Biochemist: What is the target, and where does the binder sit?

Structural biologist: It is a penicillinase repressor from Pseudonocardiaceae, possibly just one domain of it. A nanobody sits against a mostly helical patch and its neighboring loops. The structures and changes in binding we discuss are all predictions, not measurements.

Biochemist: The target sequence is: MRGDLETKILEVLWSTERPLYVRDVLLRINEQRDMPLAYTTVLTVLKRLTDKGAAIRKRTGRSFVYSPAAEDEAALAVRGVLHQHGEAAVMHFVKQASADPRLREELRLTANIS

The starting nanobody is: QVQLVETGGGLVQAGGSLRLSCATSGFLSNGYRMGWYRQAPGKERELVASIVNEFGIDYADSVKGRFTISRDNAKNTISLEMNSLKPDDTAVYYCNITRRRTGEPLNWGQGTQVTVSS

Numbering runs sequentially along each chain, with no antibody scheme. Every substitution is in the nanobody, and each candidate is compared with the running best, initially this starting design.

Take N30→M + F55→N + G56→N + R100→I. N30 in CDR1 hydrogen-bonds to target E11 and rests on W14. In CDR2, F55 lies against target K8, E11, V12, I29 and Q32, while G56 grazes S15. R100 in CDR3 hydrogen-bonds to the target backbone at W14, T16 and E71. I expect impaired recognition. True?

Structural biologist: True, predicted recognition is severely impaired, and no reliable binding pose emerges. Losing an aromatic ring and several hydrogen bonds together could explain it, but no single substitution can be blamed.

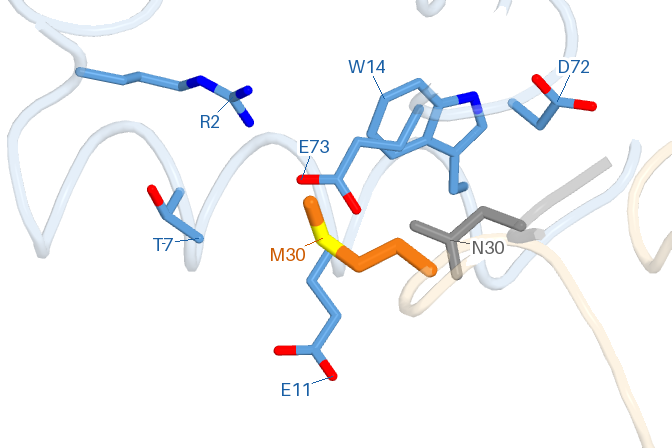
N30→M near target E11, W14 and D72, with the old side chain gray, the new one orange and target residues blue. The close-ups each come from a single predicted structure, whose polar contacts are dashed; only those that persist from model to model count as bonds in the text.

Biochemist: N53 in CDR2 hydrogen-bonds to the side chain and backbone of target E11 and contacts S15. Which direction does binding move with N53→D?

Structural biologist: Sharply downward in the prediction, with no dependable pose. Aspartate has a similar shape but lacks the amide hydrogens, so it probably trades hydrogen bonds for repulsion from E11.

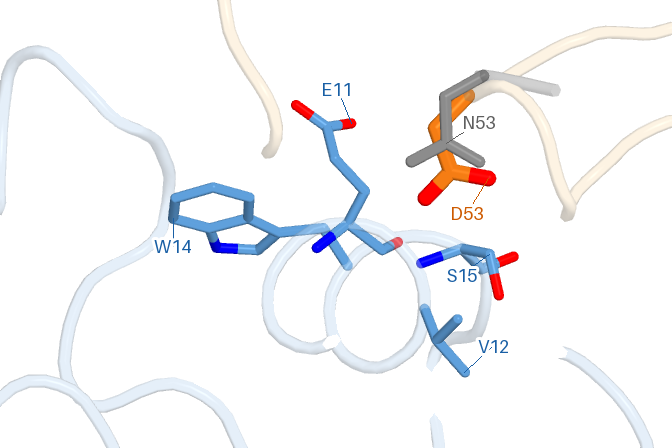
N53→D laid onto the earlier design's pose, beside target E11, V12, W14 and S15.

Biochemist: E54 in CDR2 forms a salt bridge with target K8. Besides its backbone bonds, R100 leans on target W14 and E17. E54→L + R100→N: keep or toss?

Structural biologist: Toss; predicted binding worsens. L54 only brushes target Q32, and N100 retains just the bond to W14's backbone. Nanobody R101 picks up target E71, but R33 loses its salt bridge to target E17. Asparagine may be too short to replace arginine, though the two substitutions aren't separated.

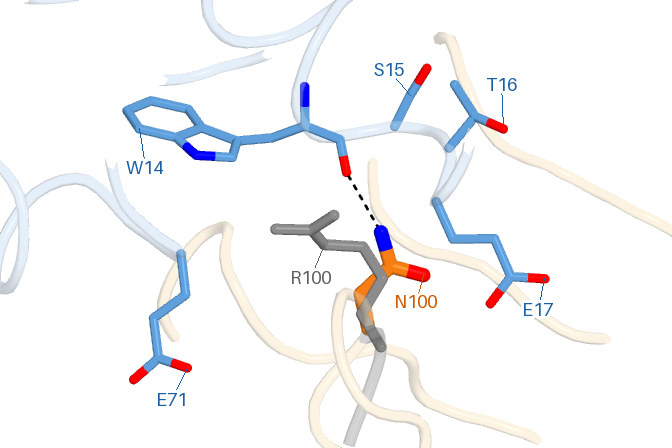
R100→N with target W14, T16, E17 and E71.

Biochemist: N30→D alone alters the amide that bonds to target E11 and rests on W14. That should impair recognition. True?

Structural biologist: Not true; predicted recognition improves, and this becomes the running best. D30 stays on W14, but gives up the hydrogen bond and puts a negative charge near E11. The contacts don't explain the gain.

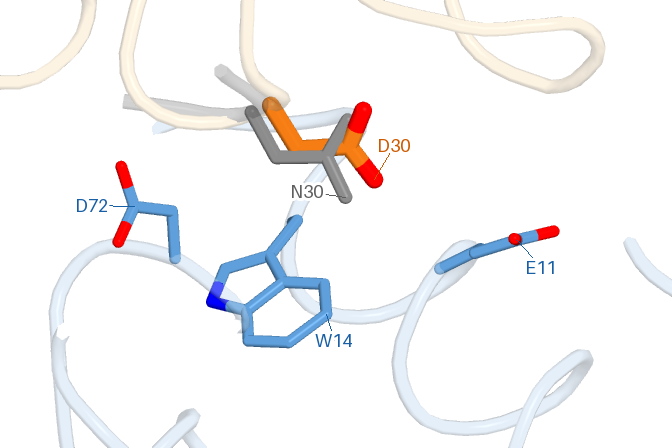
N30→D with target E11, W14 and D72.

Biochemist: F55 covers the patch around target V12 and I29, and R100 bonds to the backbone of target W14 and E71. Which way does binding go with F55→Y + R100→F?

Structural biologist: Steeply downward, and the prediction finds no convincing pose. Phenylalanine's side chain cannot make arginine's hydrogen bonds, and tyrosine's hydroxyl may crowd the patch. Either or both could be responsible.

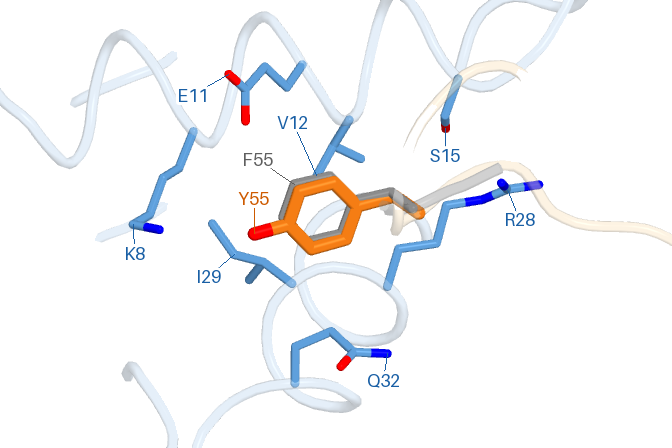
F55→Y with target K8, V12, I29 and Q32.

Biochemist: D30 rests on target W14, and R99 in CDR3 forms a salt bridge with target E71. Keep or toss D30→P + R99→T?

Structural biologist: Toss; modelled binding weakens. P30 leaves W14 and only skims target D72, while T99 cannot replace the salt bridge. Nanobody S29, R33 and N53 also lose contacts, suggesting a disturbance beyond the substituted positions.

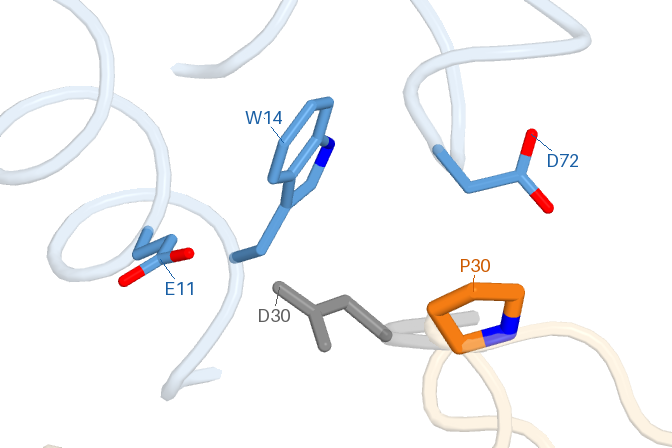
D30→P with target E11, W14 and D72.

Biochemist: In CDR1, F27 grazes the target's R102, and G31 grazes its E71 and D72. Suppose I say F27→I + G31→A would impair recognition. True?

Structural biologist: Not true; recognition is predicted to improve, and both substitutions join the running best. I27 has no lasting target contact, while A31 settles against E71 and D72. Its methyl may fill a small gap, but I27 could also help by shaping the loop.

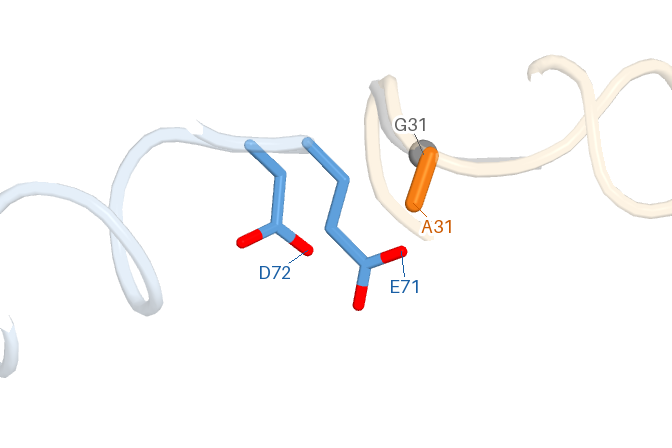
G31→A with target E71 and D72.

Biochemist: With F55 on the target's V12 and I29 patch and R99 paired with target E71, which direction does binding move for F55→M + R99→Q?

Structural biologist: Far downward, as modelled. M55 keeps much of the patch and gains a backbone hydrogen bond with target R28, but loses I29. Q99 hardly reaches E71. A flexible chain probably fills the patch less well than a ring, and the lost salt bridge may add to the cost.

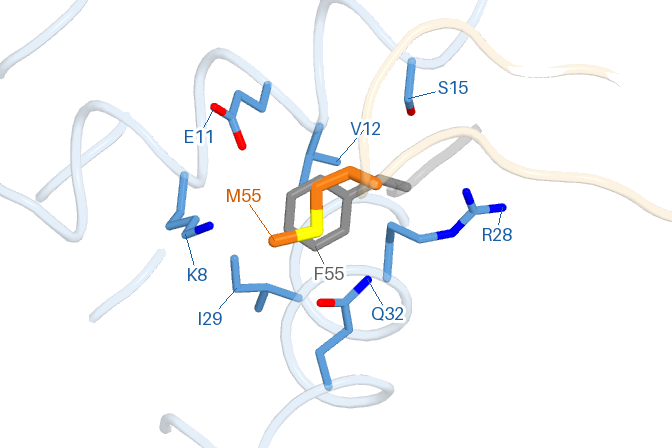
F55→M with target V12, R28, I29 and Q32.

Biochemist: Now D30→E + R33→L + R99→K + R101→N. D30 sits on target W14. R33 in CDR1 bonds to target S15's backbone and pairs with E17. R99 pairs with target E71, and R101 in CDR3 has no consistent contact. Keep or toss?

Structural biologist: Toss; computed binding worsens. E30 and K99 preserve their predecessors' contacts, and N101 brushes E71, but L33 loses touch with the target. R100 takes up a salt bridge with E17 while losing its packing on W14 and its bond to E71. Removing R33's charge is a plausible cause, though it isn't isolated.

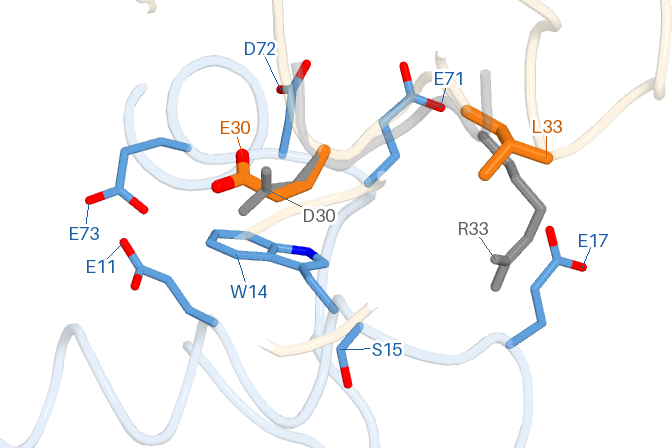
D30→E + R33→L with target E11, W14, S15 and E17.

Biochemist: V52 in CDR2 contacts target S15. E54 pairs with target K8 but also lies near the like-charged E11. I propose that V52→I + E54→A would impair recognition. True?

Structural biologist: Not true; predicted recognition stays about steady, so the running best is unchanged. I52 remains on S15, A54 makes a backbone hydrogen bond with target Q32, and R100 gains contact with target T16. These gains and reduced repulsion near E11 may offset the lost salt bridge.

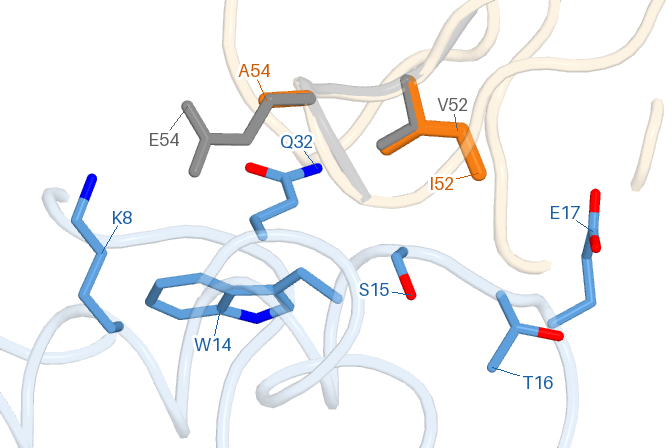
V52→I + E54→A with target K8, S15, T16 and Q32.

Biochemist: F55 spans target K8, E11, V12, I29 and Q32. Where does binding move with F55→L alone?

Structural biologist: Strongly downward in the model. Leucine keeps E11, V12 and Q32 but loses K8 and I29, and nanobody E54's salt bridge goes too. Hydrophobicity alone seems insufficient; the patch appears to need the ring's breadth.

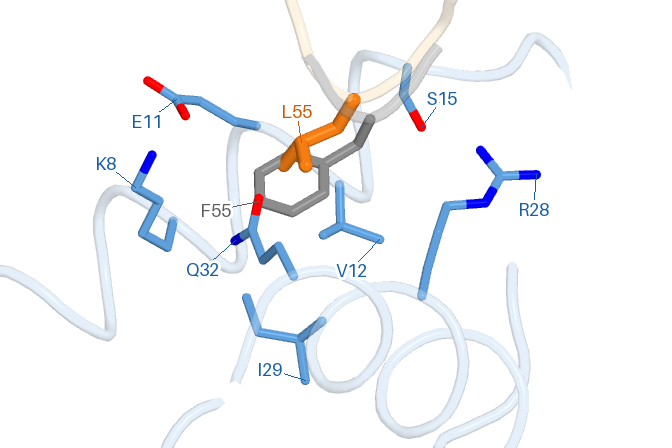
F55→L with target K8, V12, I29 and Q32.

Biochemist: S29 in CDR1 hydrogen-bonds to target D72, D30 rests on W14, N53 bonds to E11's backbone, and G56 skims S15. S29→N + D30→T + N53→I + G56→P: keep or toss?

Structural biologist: Toss; predicted binding is far worse, without a trustworthy pose. Isoleucine removes the hydrogen-bonding amide and proline restricts the CDR2 backbone. Both are plausible causes, but the CDR1 substitutions could contribute too.

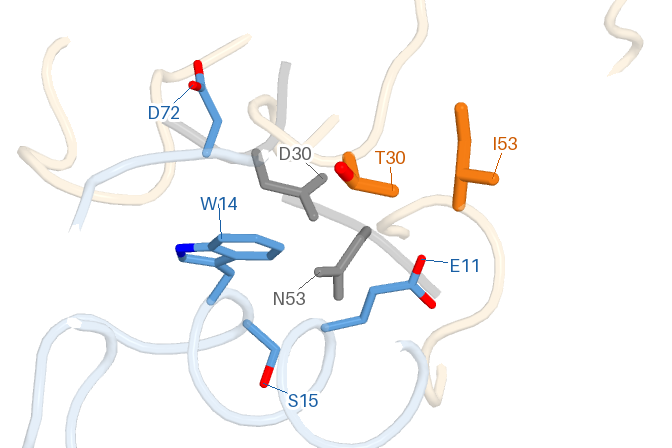
D30→T + N53→I with target E11, W14, S15 and D72.

Biochemist: Consider V52→I + E54→A + R101→L + P105→V. V52 touches target S15 and E54 pairs with K8, while R101 and P105 in CDR3 make no persistent contact. These would impair recognition. True?

Structural biologist: Not true; modelled recognition improves, and all four enter the running best. I52 and A54 behave as before, L101 grazes target E17, and V105 stays off the target. Since the CDR2 pair alone was about neutral, the gain seems to require one or both CDR3 substitutions. Their contacts don't explain it, though loop shape might.

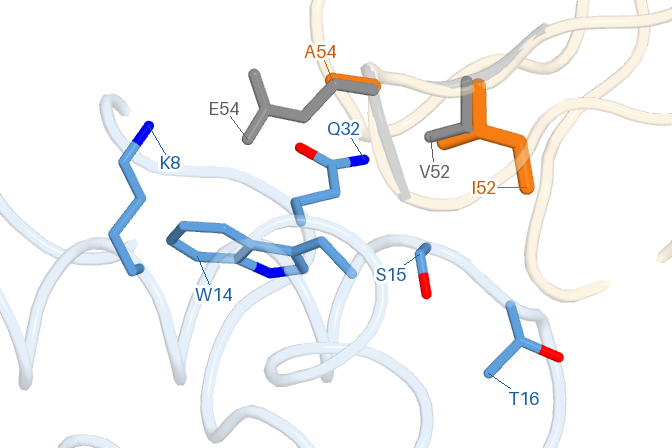
E54→A + V52→I with target K8, S15, T16 and Q32.

Biochemist: I52 rests on target S15, and R99 now only brushes target E71. Which direction does binding take with I52→Q + R99→I?

Structural biologist: Well downward, by prediction. Q52 still touches S15, but I99 has no stable contact, and both R33 and R100 lose their hold on target E17. The substituted residues may normally help position those arginines, although I can't apportion the effect.

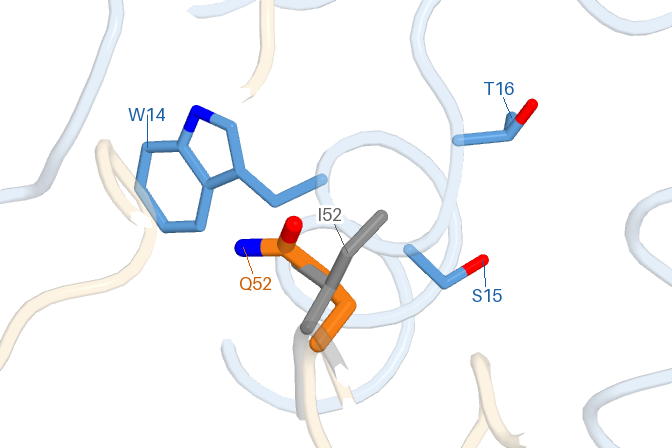
I52→Q with target W14, S15 and T16.

Biochemist: G56 makes only glancing contact with target S15. G56→H: keep or toss?

Structural biologist: Toss; expected binding falls drastically, and no credible pose remains. There may be no room for a ring, or the loop may need backbone angles that glycine adopts most easily.

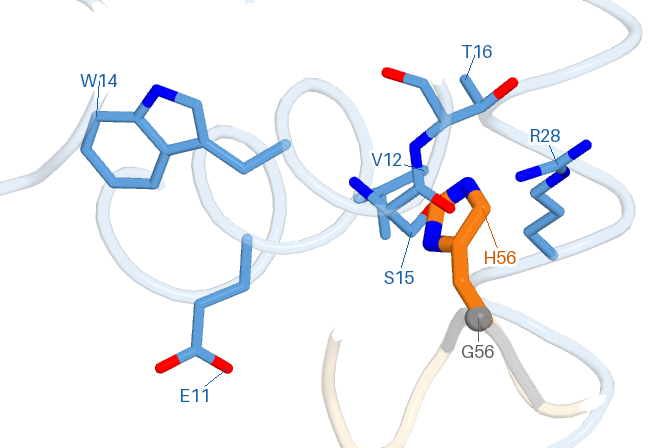
G56→H laid onto the earlier design's pose, near target V12, S15 and R28.

Biochemist: N53 bonds to target E11's backbone and touches S15, while F55 covers the V12 and I29 patch. N53→T + F55→V would impair recognition. True?

Structural biologist: True, predicted recognition is badly impaired, and the pose is uncertain. Both replacements are short and branched, probably reaching too little of the helices. That fits the earlier single substitutions at each position.

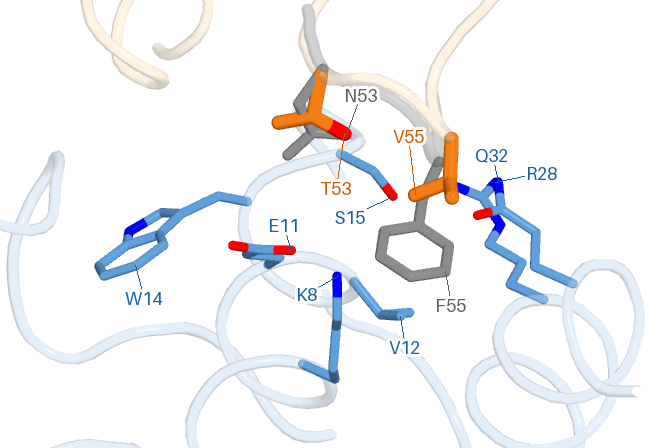
F55→V + N53→T laid onto the earlier design's pose, near target K8, E11, V12 and S15.

Biochemist: And with G56 just skirting target S15, which way does G56→Y move binding?

Structural biologist: Sharply downward in the prediction, again without a reliable pose. As with histidine, crowding or backbone strain is the likely reason. A residue with little contact can still be hard to replace.

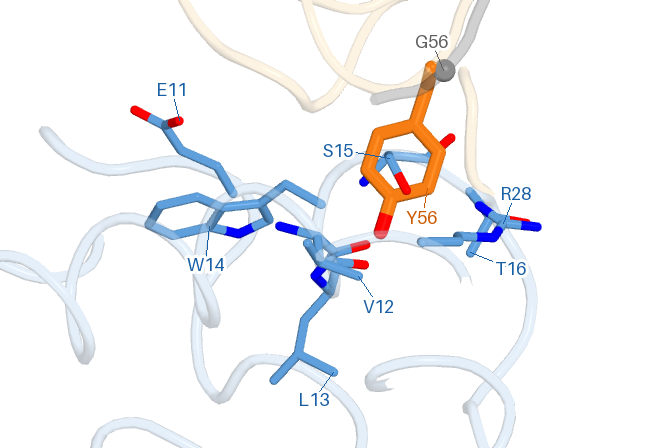
G56→Y laid onto the earlier design's pose, near target V12, S15 and R28.

Biochemist: Which design comes out best overall?

Structural biologist: The one carrying F27→I + N30→D + G31→A + V52→I + E54→A + R101→L + P105→V. Its predicted binding is far better than the starting design's, and its interface is modelled with confidence.

Its sequence is: QVQLVETGGGLVQAGGSLRLSCATSGILSDAYRMGWYRQAPGKERELVASIINAFGIDYADSVKGRFTISRDNAKNTISLEMNSLKPDDTAVYYCNITRRLTGEVLNWGQGTQVTVSS

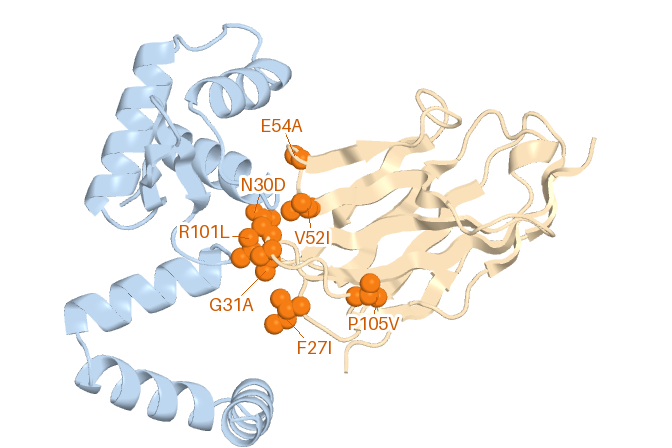
The final complex, with the target pale blue, the nanobody pale orange and side chains that differ from the start as orange spheres.

Biochemist: So what does this target want from a binder?

Structural biologist: In CDR2, the predictions favor F55's ring across target V12 and I29, N53's neutral amide at target E11's backbone, and glycine at 56. I52 fits against target S15, and alanine at 54 shows that the salt bridge to target K8 is dispensable.

In CDR1, they favor D30 over asparagine beside target W14, small S29 and A31 against target D72, and R33's positive charge at target E17. In CDR3, they favor R100's long, hydrogen-bonding side chain reaching the target backbone at W14, T16 and E71. Every candidate replacing R33, R99 or R100 fares worse in the predictions, though always alongside other substitutions.

They argue against an acid at 53, an aliphatic replacement at 55 and bulk at 56. The predicted gains leave that core intact and adjust the positions around it.